Client: The target is a histidine kinase from Bradyrhizobium, possibly just one domain of it. Its sequence is: MPSSIESIVSAYVRLRNRRALEDMQDLRRQLLGNLQSTSSIDPRMALDIVREDLQVIEDGLEQLQPPPGTLPENEWR

The starting design, a 91-residue minibinder, is: MSEEAKLILKNGLKMVLKGLKYSKNPEAKEIAIKAVESAAEQAYQILKKSGDPEAAEKLKQAAEEAVKEMEEAKSLDDAIKLTEEFLKKLS

What does the site look like?

Consultant: It is mostly helical, with hydrophobic patches among charged side chains. The binder's first helix lies along the target's Met24, Leu27, Leu31 and Leu35, while its second meets the target's Ala11, Tyr12, Met45 and Ile49. However plausible they seem, all the structures and binding effects here are computed, not measured.

Client: With that as the working design, what do L7F, Y22Q and Q42E do together?

Consultant: Predicted binding is about the same, so they are not kept. The binder's Phe7 adds a contact with target Thr38, and its Gln22 hydrogen-bonds to target Asn17. Binder Gln42 donates or accepts hydrogen bonds with the target's Arg28 and Asp53; glutamate forms a salt bridge with the arginine but sits near the negative aspartate, so attraction and repulsion may cancel.

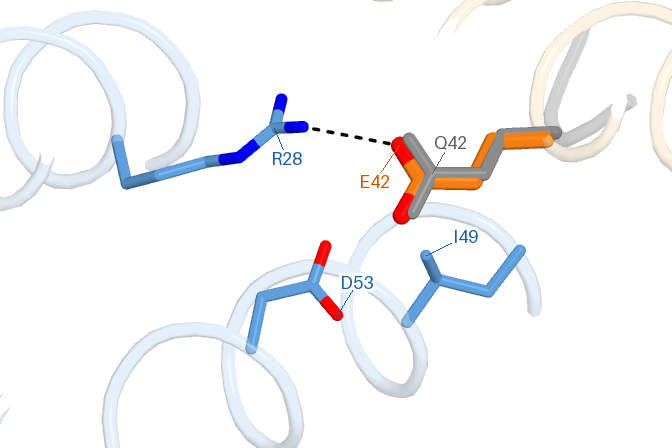
Q42E, with the old side chain gray, the new one orange, and target Arg28, Ile49 and Asp53 blue. Dashes in these pictures mark polar contacts in a single prediction; the text counts only contacts that most of the models share.

Client: What about K49N, in the second helix?

Consultant: Predicted affinity hardly moves, and the binder keeps Lys49. Both side chains rest against target Met45, which suggests this contact needs neither lysine's length nor its charge.

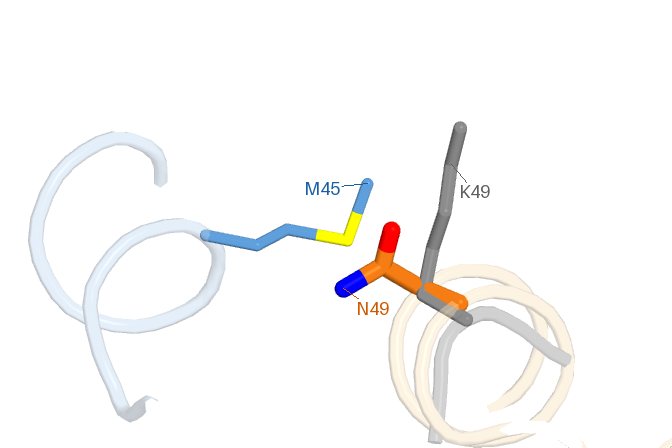
K49N beside target Met45.

Client: And E3Q with I46V?

Consultant: This mutant comes out level in the prediction and is set aside. Binder Gln3 makes fuller contact with Thr38 in a target loop. The smaller binder Val46 still reaches target Ala46 but loses target Ile49, a trimming that seems tolerable in this pairing.

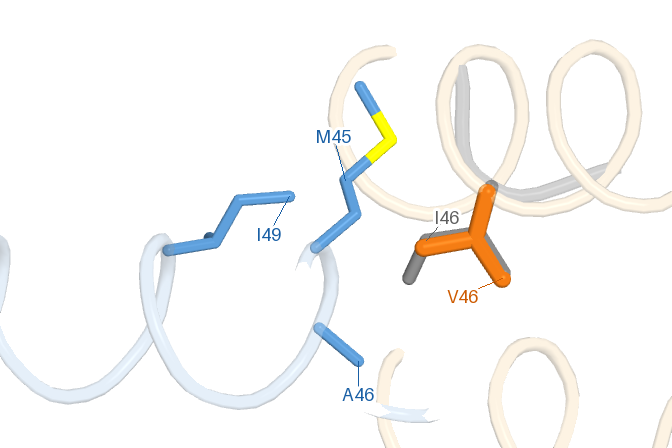
I46V with target Met45, Ala46 and Ile49.

Client: How do K18R, E27N and I46E fare?

Consultant: Predicted binding is far weaker, and the working design stands. The mutant cannot be placed reliably, so only the old contacts offer clues. Binder Lys18 lies against target Asp23 and Leu27, E27N removes the charge that pairs with target Arg14, and I46E brings a charge to the target's nonpolar Ala46 and Ile49. Any of these changes could contribute.

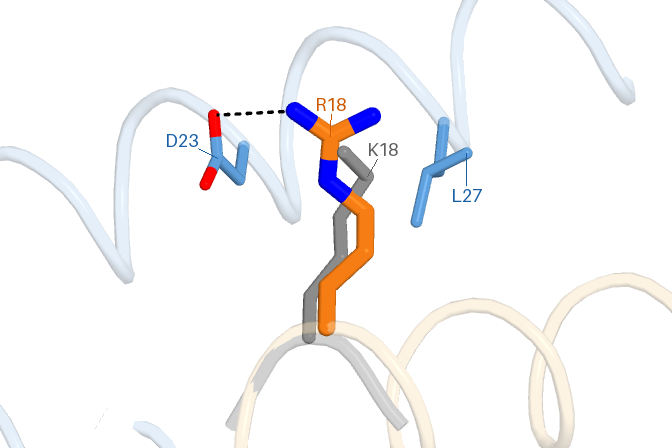
K18R near target Asp23 and Leu27.

Client: What happens with Q42W alone?

Consultant: The modelled interface deteriorates sharply, so binder Gln42 stays. Tryptophan touches the target's Met1, Leu31, Ala46, Ile49 and Val50, but gives up the hydrogen bonds to its Arg28 and Asp53. The binder's Glu4, Ile8 and Ile46 also lose contacts, so the large ring may unsettle its neighbours in this design.

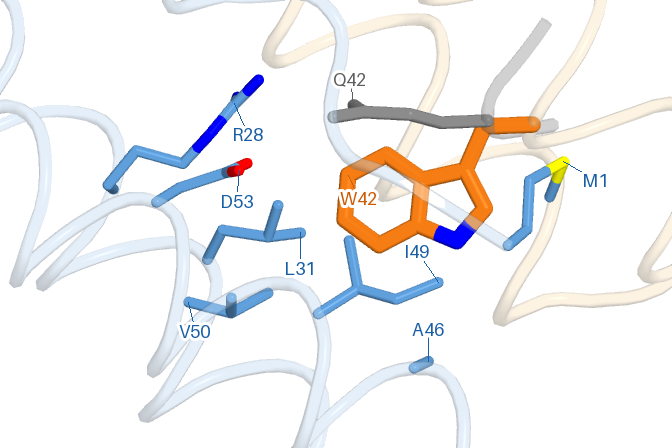
Q42W among target Met1, Arg28, Leu31, Ala46, Ile49, Val50 and Asp53.

Client: What about E3Y, I8W and S38F?

Consultant: Predicted affinity is much lower, and none is adopted. No dependable bound arrangement emerges. In the working design, binder Ile8 fits against target Leu31 and Ile49, binder Ser38 meets target Ser4, and binder Glu3 grazes target Thr38. Aromatic rings may overcrowd this face, though no single mutation can be blamed.

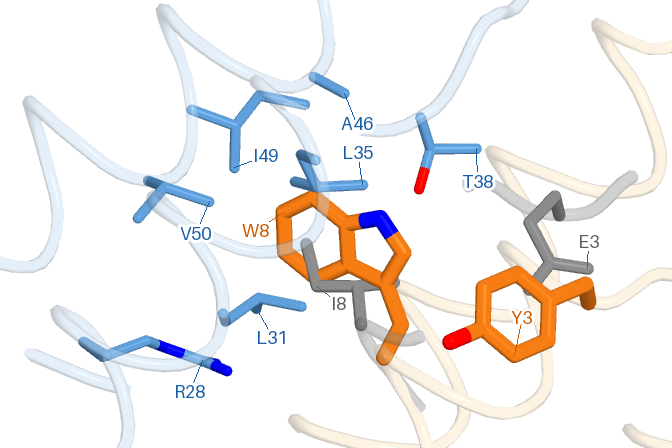
I8W and E3Y with target Arg28, Leu31, Leu35, Thr38, Ala46, Ile49 and Val50.

Client: And Y22R, in the first helix?

Consultant: Predicted binding is stronger, and this becomes the working design. Like the tyrosine, binder Arg22 lies against target Arg19, but it adds a salt bridge to target Asp23. That attraction apparently outweighs having the positive arginines close together.

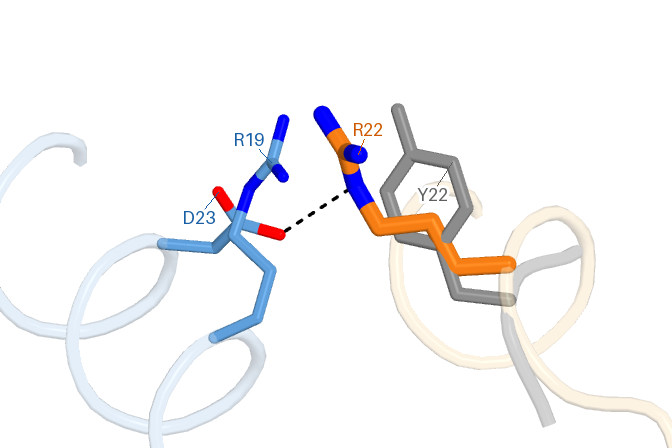
Y22R beside target Arg19 and Asp23.

Client: What do I8L and A39G do on that background?

Consultant: They are expected to reduce affinity and are dropped. Binder Leu8 meets target Leu31 and Ile49 just as isoleucine does, and binder position 39 has no stable contact either way, so the contacts don't explain the loss. Glycine may destabilize the second helix, or leucine's shape may fit less well.

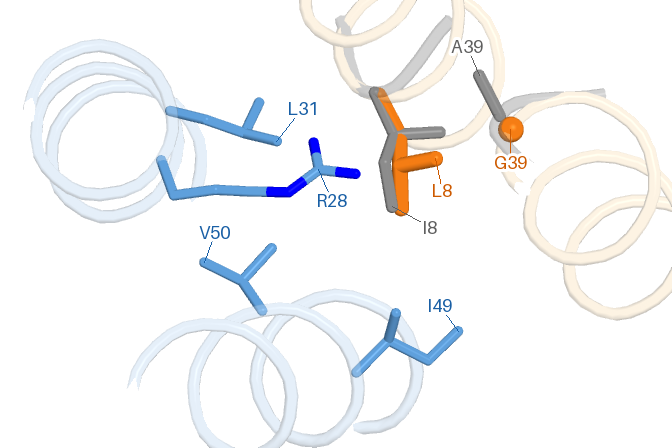
I8L and A39G with target Arg28, Leu31, Ile49 and Val50.

Client: How does E37F compare?

Consultant: The prediction is essentially unchanged, and binder Glu37 remains. Phenylalanine loses the hydrogen bond to target Ser3 and finds no lasting partner. A hydrogen bond appears between binder Ser38 and target Ser4, which may compensate.

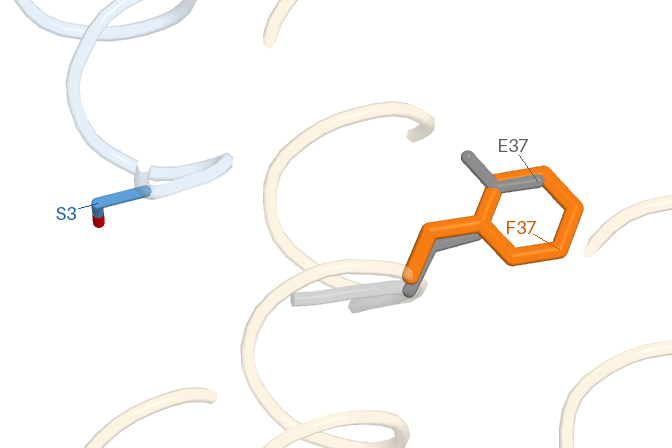
E37F near target Ser3.

Client: And E3H?

Consultant: Predicted affinity is similar, so the working design stays. Histidine leans on target Thr38, which glutamate only brushes, while binder Leu7 loses target Asn34 and Leu35, and binder Glu4 loses target Pro43. Contact seems to be redistributed with no net benefit.

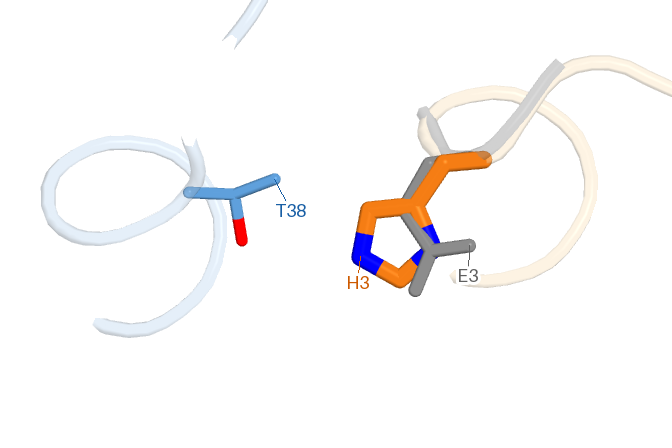
E3H next to target Thr38.

Client: What about its neighbour, E4Q?

Consultant: It comes out about even in the prediction and is not taken up here. The hydrogen bond from binder position 4 moves from target Ser40 to the backbone of target Ile41, while contact with the target's Leu35 and Pro43 persists. That looks like an equal exchange along the loop.

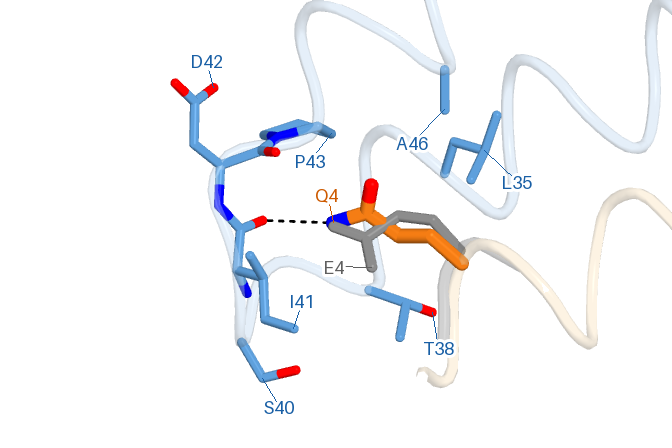
E4Q with target Leu35, Thr38, Ser40, Ile41, Asp42, Pro43 and Ala46.

Client: What comes of R22L, E41L and Q45W?

Consultant: The mutant falls far behind in the prediction and is discarded. Binder Leu22 touches target Arg19 and Ala20 but cannot form the salt bridge to target Asp23. Binder Leu41 only skims target Pro2 and Ser3, and binder Trp45 spreads beyond target Met45 to Met1 and Ile49. The lost salt bridge is a plausible cost, but its share is not isolated.

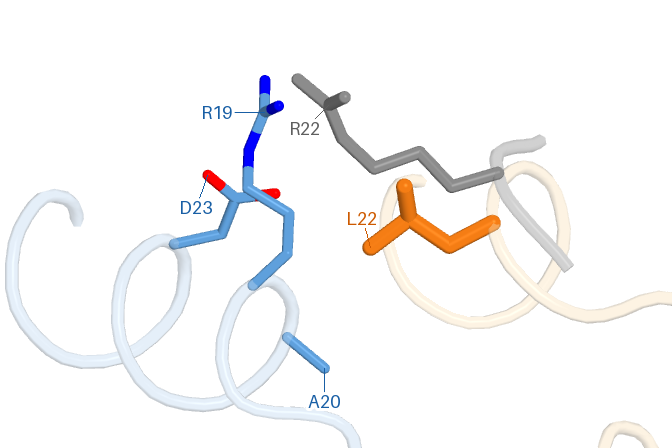
R22L with target Arg19, Ala20 and Asp23.

Client: And R22E with I46W?

Consultant: Predicted binding is much weaker, so neither carries forward. With no trustworthy placement, the reasons are inferences. Binder Glu22 could repel target Asp23, which arginine attracts, and binder Trp46 may be too large for isoleucine's place against the target's Met45, Ala46 and Ile49.

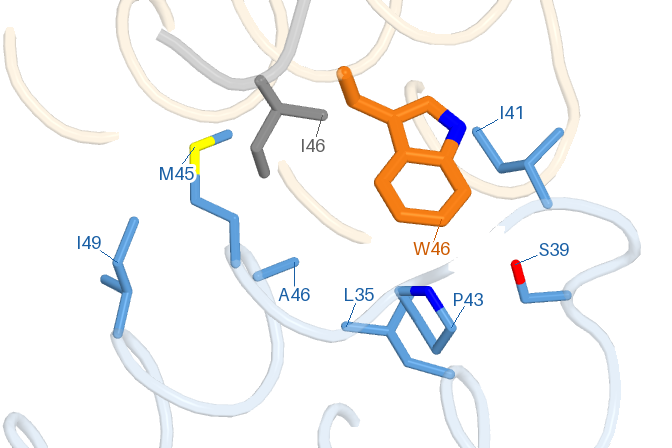
I46W with target Leu35, Ser39, Ile41, Pro43, Met45, Ala46 and Ile49.

Client: How about M15Y, K34F and E41R?

Consultant: Predicted affinity is lower, and the working design is retained. Binder Tyr15 keeps methionine's contacts with target Met24 and Leu27, adds the target's Tyr12 and Asp23, and hydrogen-bonds to its Ala20 backbone. The binder's Phe34 and Arg41 both engage target Ser3. However, binder Lys14 loses target Leu27, and binder Arg22 sits less snugly on target Asp23, so the new contacts may come at the expense of existing ones.

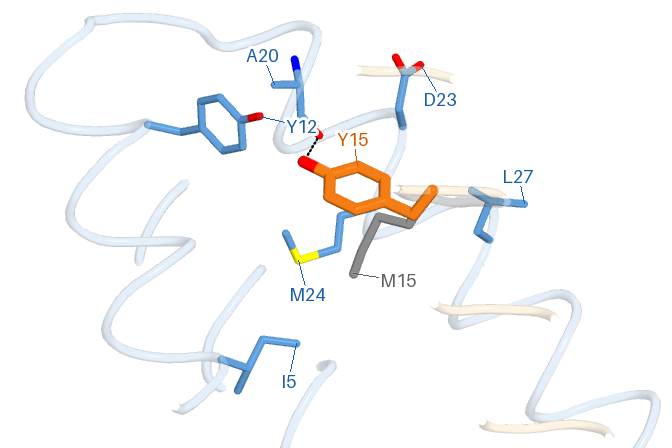
M15Y among target Ile5, Tyr12, Ala20, Asp23, Met24 and Leu27.

Client: What does E41H do by itself?

Consultant: Predicted binding holds steady, and the mutation is left out. Binder Glu41 has no consistent partner; histidine reaches target Pro2, while binder Glu4 slips off target Pro43. Touching the tip of the target chain seems to offer little.

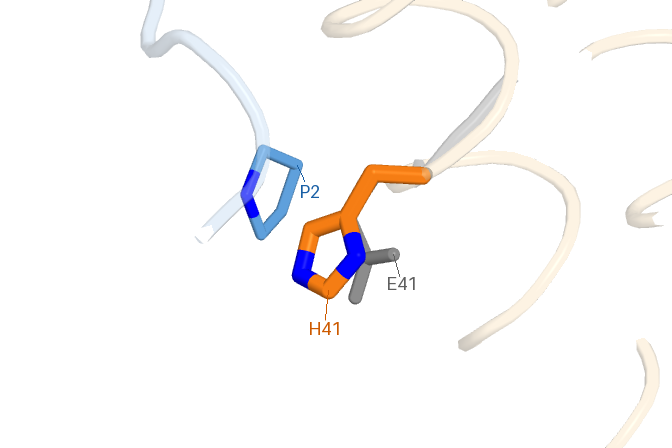
E41H beside target Pro2.

Client: What about Q42W now that the binder has Arg22?

Consultant: Here predicted affinity is about unchanged, and binder Gln42 is kept. Tryptophan again trades hydrogen bonds to target Arg28 and Asp53 for hydrophobic contact with the target's Leu31, Ala46, Ile49 and Val50. This time the binder's Ile8 and Ile46 lose nothing, although its Glu4 and Leu7 do. That may account for the difference, and it suggests the lost hydrogen bonds alone don't explain the earlier drop.

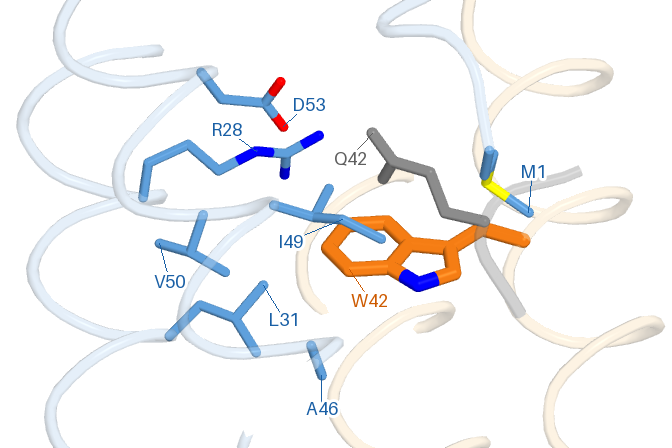
Q42W with target Met1, Arg28, Leu31, Ala46, Ile49, Val50 and Asp53.

Client: How do M15I, A28Q and S38H fare?

Consultant: The modelled interface improves, and all three enter the working design. Binder Ile15 holds target Met24 and Leu27 and also reaches target Arg28. Binder Gln28 hydrogen-bonds to target Tyr12, where alanine has no regular contact. Binder His38 replaces a serine that only grazes the surface, settling against target Ser4 and Ile5 and hydrogen-bonding to target Asp53. Longer polar side chains may be bridging gaps, but the credit belongs to the set.

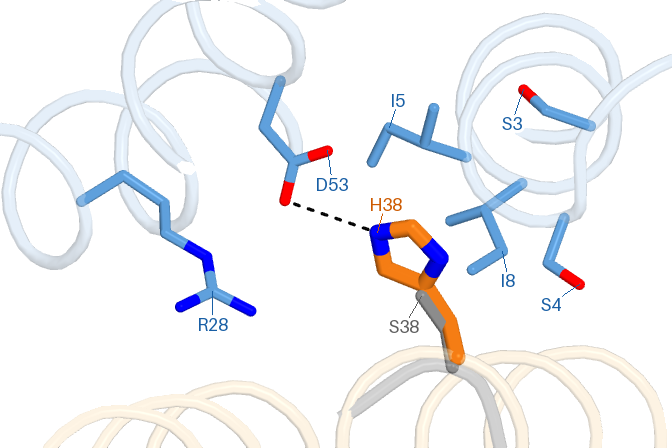
S38H with target Ser3, Ser4, Ile5, Ile8, Arg28 and Asp53.

Client: And E4Q together with A35I?

Consultant: The pair is expected to enhance affinity, and both are carried forward. Binder Gln4 hydrogen-bonds to the backbone of target Asp42 instead of to target Ser40. Binder Ile35 nestles against target Ile8, which alanine scarcely reaches, and binder Lys34 gains a hydrogen bond to target Ser7. Since E4Q alone is neutral on an earlier background, the added hydrophobic contact may matter more, though A35I is not isolated.

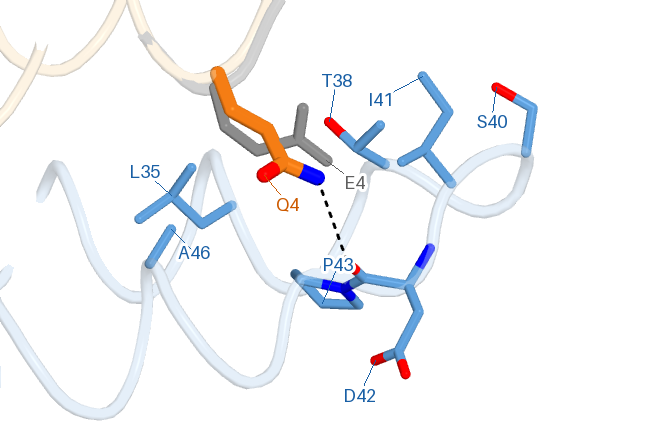
E4Q beside target Leu35, Thr38, Ser40, Ile41, Asp42, Pro43 and Ala46.

Client: What about N11Q and H38N?

Consultant: This mutant comes out behind in the prediction and is not kept. Binder Gln11 preserves asparagine's hydrogen bond to the target's Leu27 backbone and adds one to its Arg28. Binder Asn38 still touches target Ile8 and bonds to the target's Ser3 backbone, but loses histidine's hold on target Ser4, Ile5 and Asp53. That loss may outweigh the gains, although N11Q could also contribute.

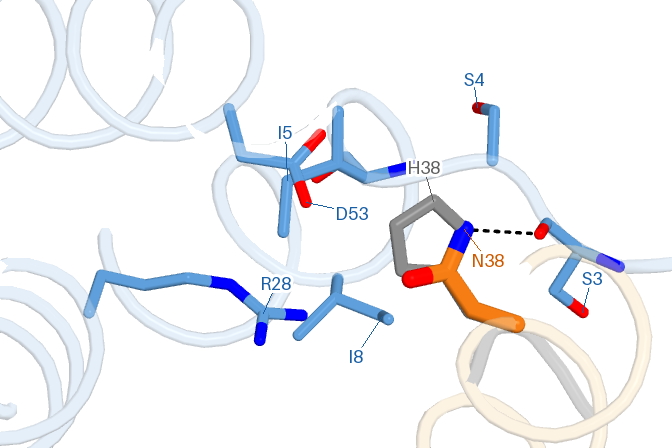
H38N with target Ser3, Ser4, Ile5, Ile8, Arg28 and Asp53.

Client: Which design is best overall?

Consultant: The one carrying E4Q, M15I, Y22R, A28Q, A35I and S38H. Its predicted binding is far stronger than the starting design's, and its interface is modelled with confidence. Its sequence is: MSEQAKLILKNGLKIVLKGLKRSKNPEQKEIAIKIVEHAAEQAYQILKKSGDPEAAEKLKQAAEEAVKEMEEAKSLDDAIKLTEEFLKKLS

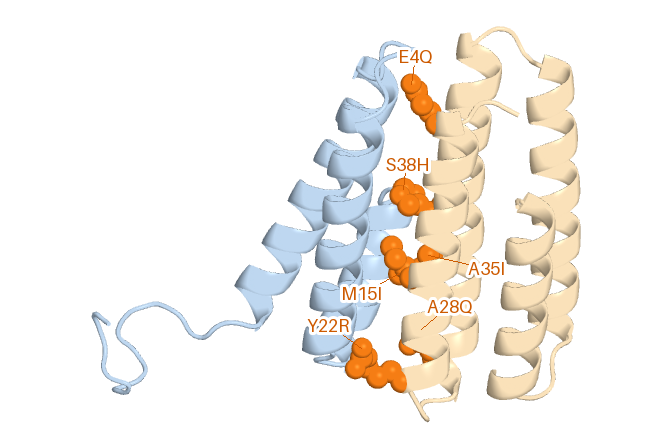
The final complex, with the target pale blue, the binder pale orange and side chains that differ from the start as orange spheres.

Client: So what does this target want from a binder?

Consultant: The predictions favor medium-sized hydrophobic side chains on its nonpolar patches. In the binder's first helix, Ile8 covers target Leu31, and Ile15 covers target Met24 and Leu27. In its second, Ile31 meets target Ala11 and Tyr12, Ile35 meets target Ile8, and Ile46 meets target Met45, Ala46 and Ile49.

Around these, they favor matched polar partners. The clearest is binder Arg22 opposite target Asp23, while binder Glu27 pairs with target Arg14. Hydrogen bonds link the binder's Gln4 and Asn11 to the target backbone, its Gln28 to target Tyr12, its Lys34 to target Ser7, its His38 to target Ser4 and Asp53, and its Gln42 to target Arg28 and Asp53.

The changes at binder positions 3, 37, 41 and 49 make little predicted difference on their own. The predictions disfavor mutants with aromatic bulk at binder positions 8, 15 or 46, glutamate at 22 or 46, leucine at 22 or glycine at 39, though that evidence all comes from combined mutations. Tryptophan at binder position 42 is neutral at best, so touching more of the target does not by itself raise predicted affinity.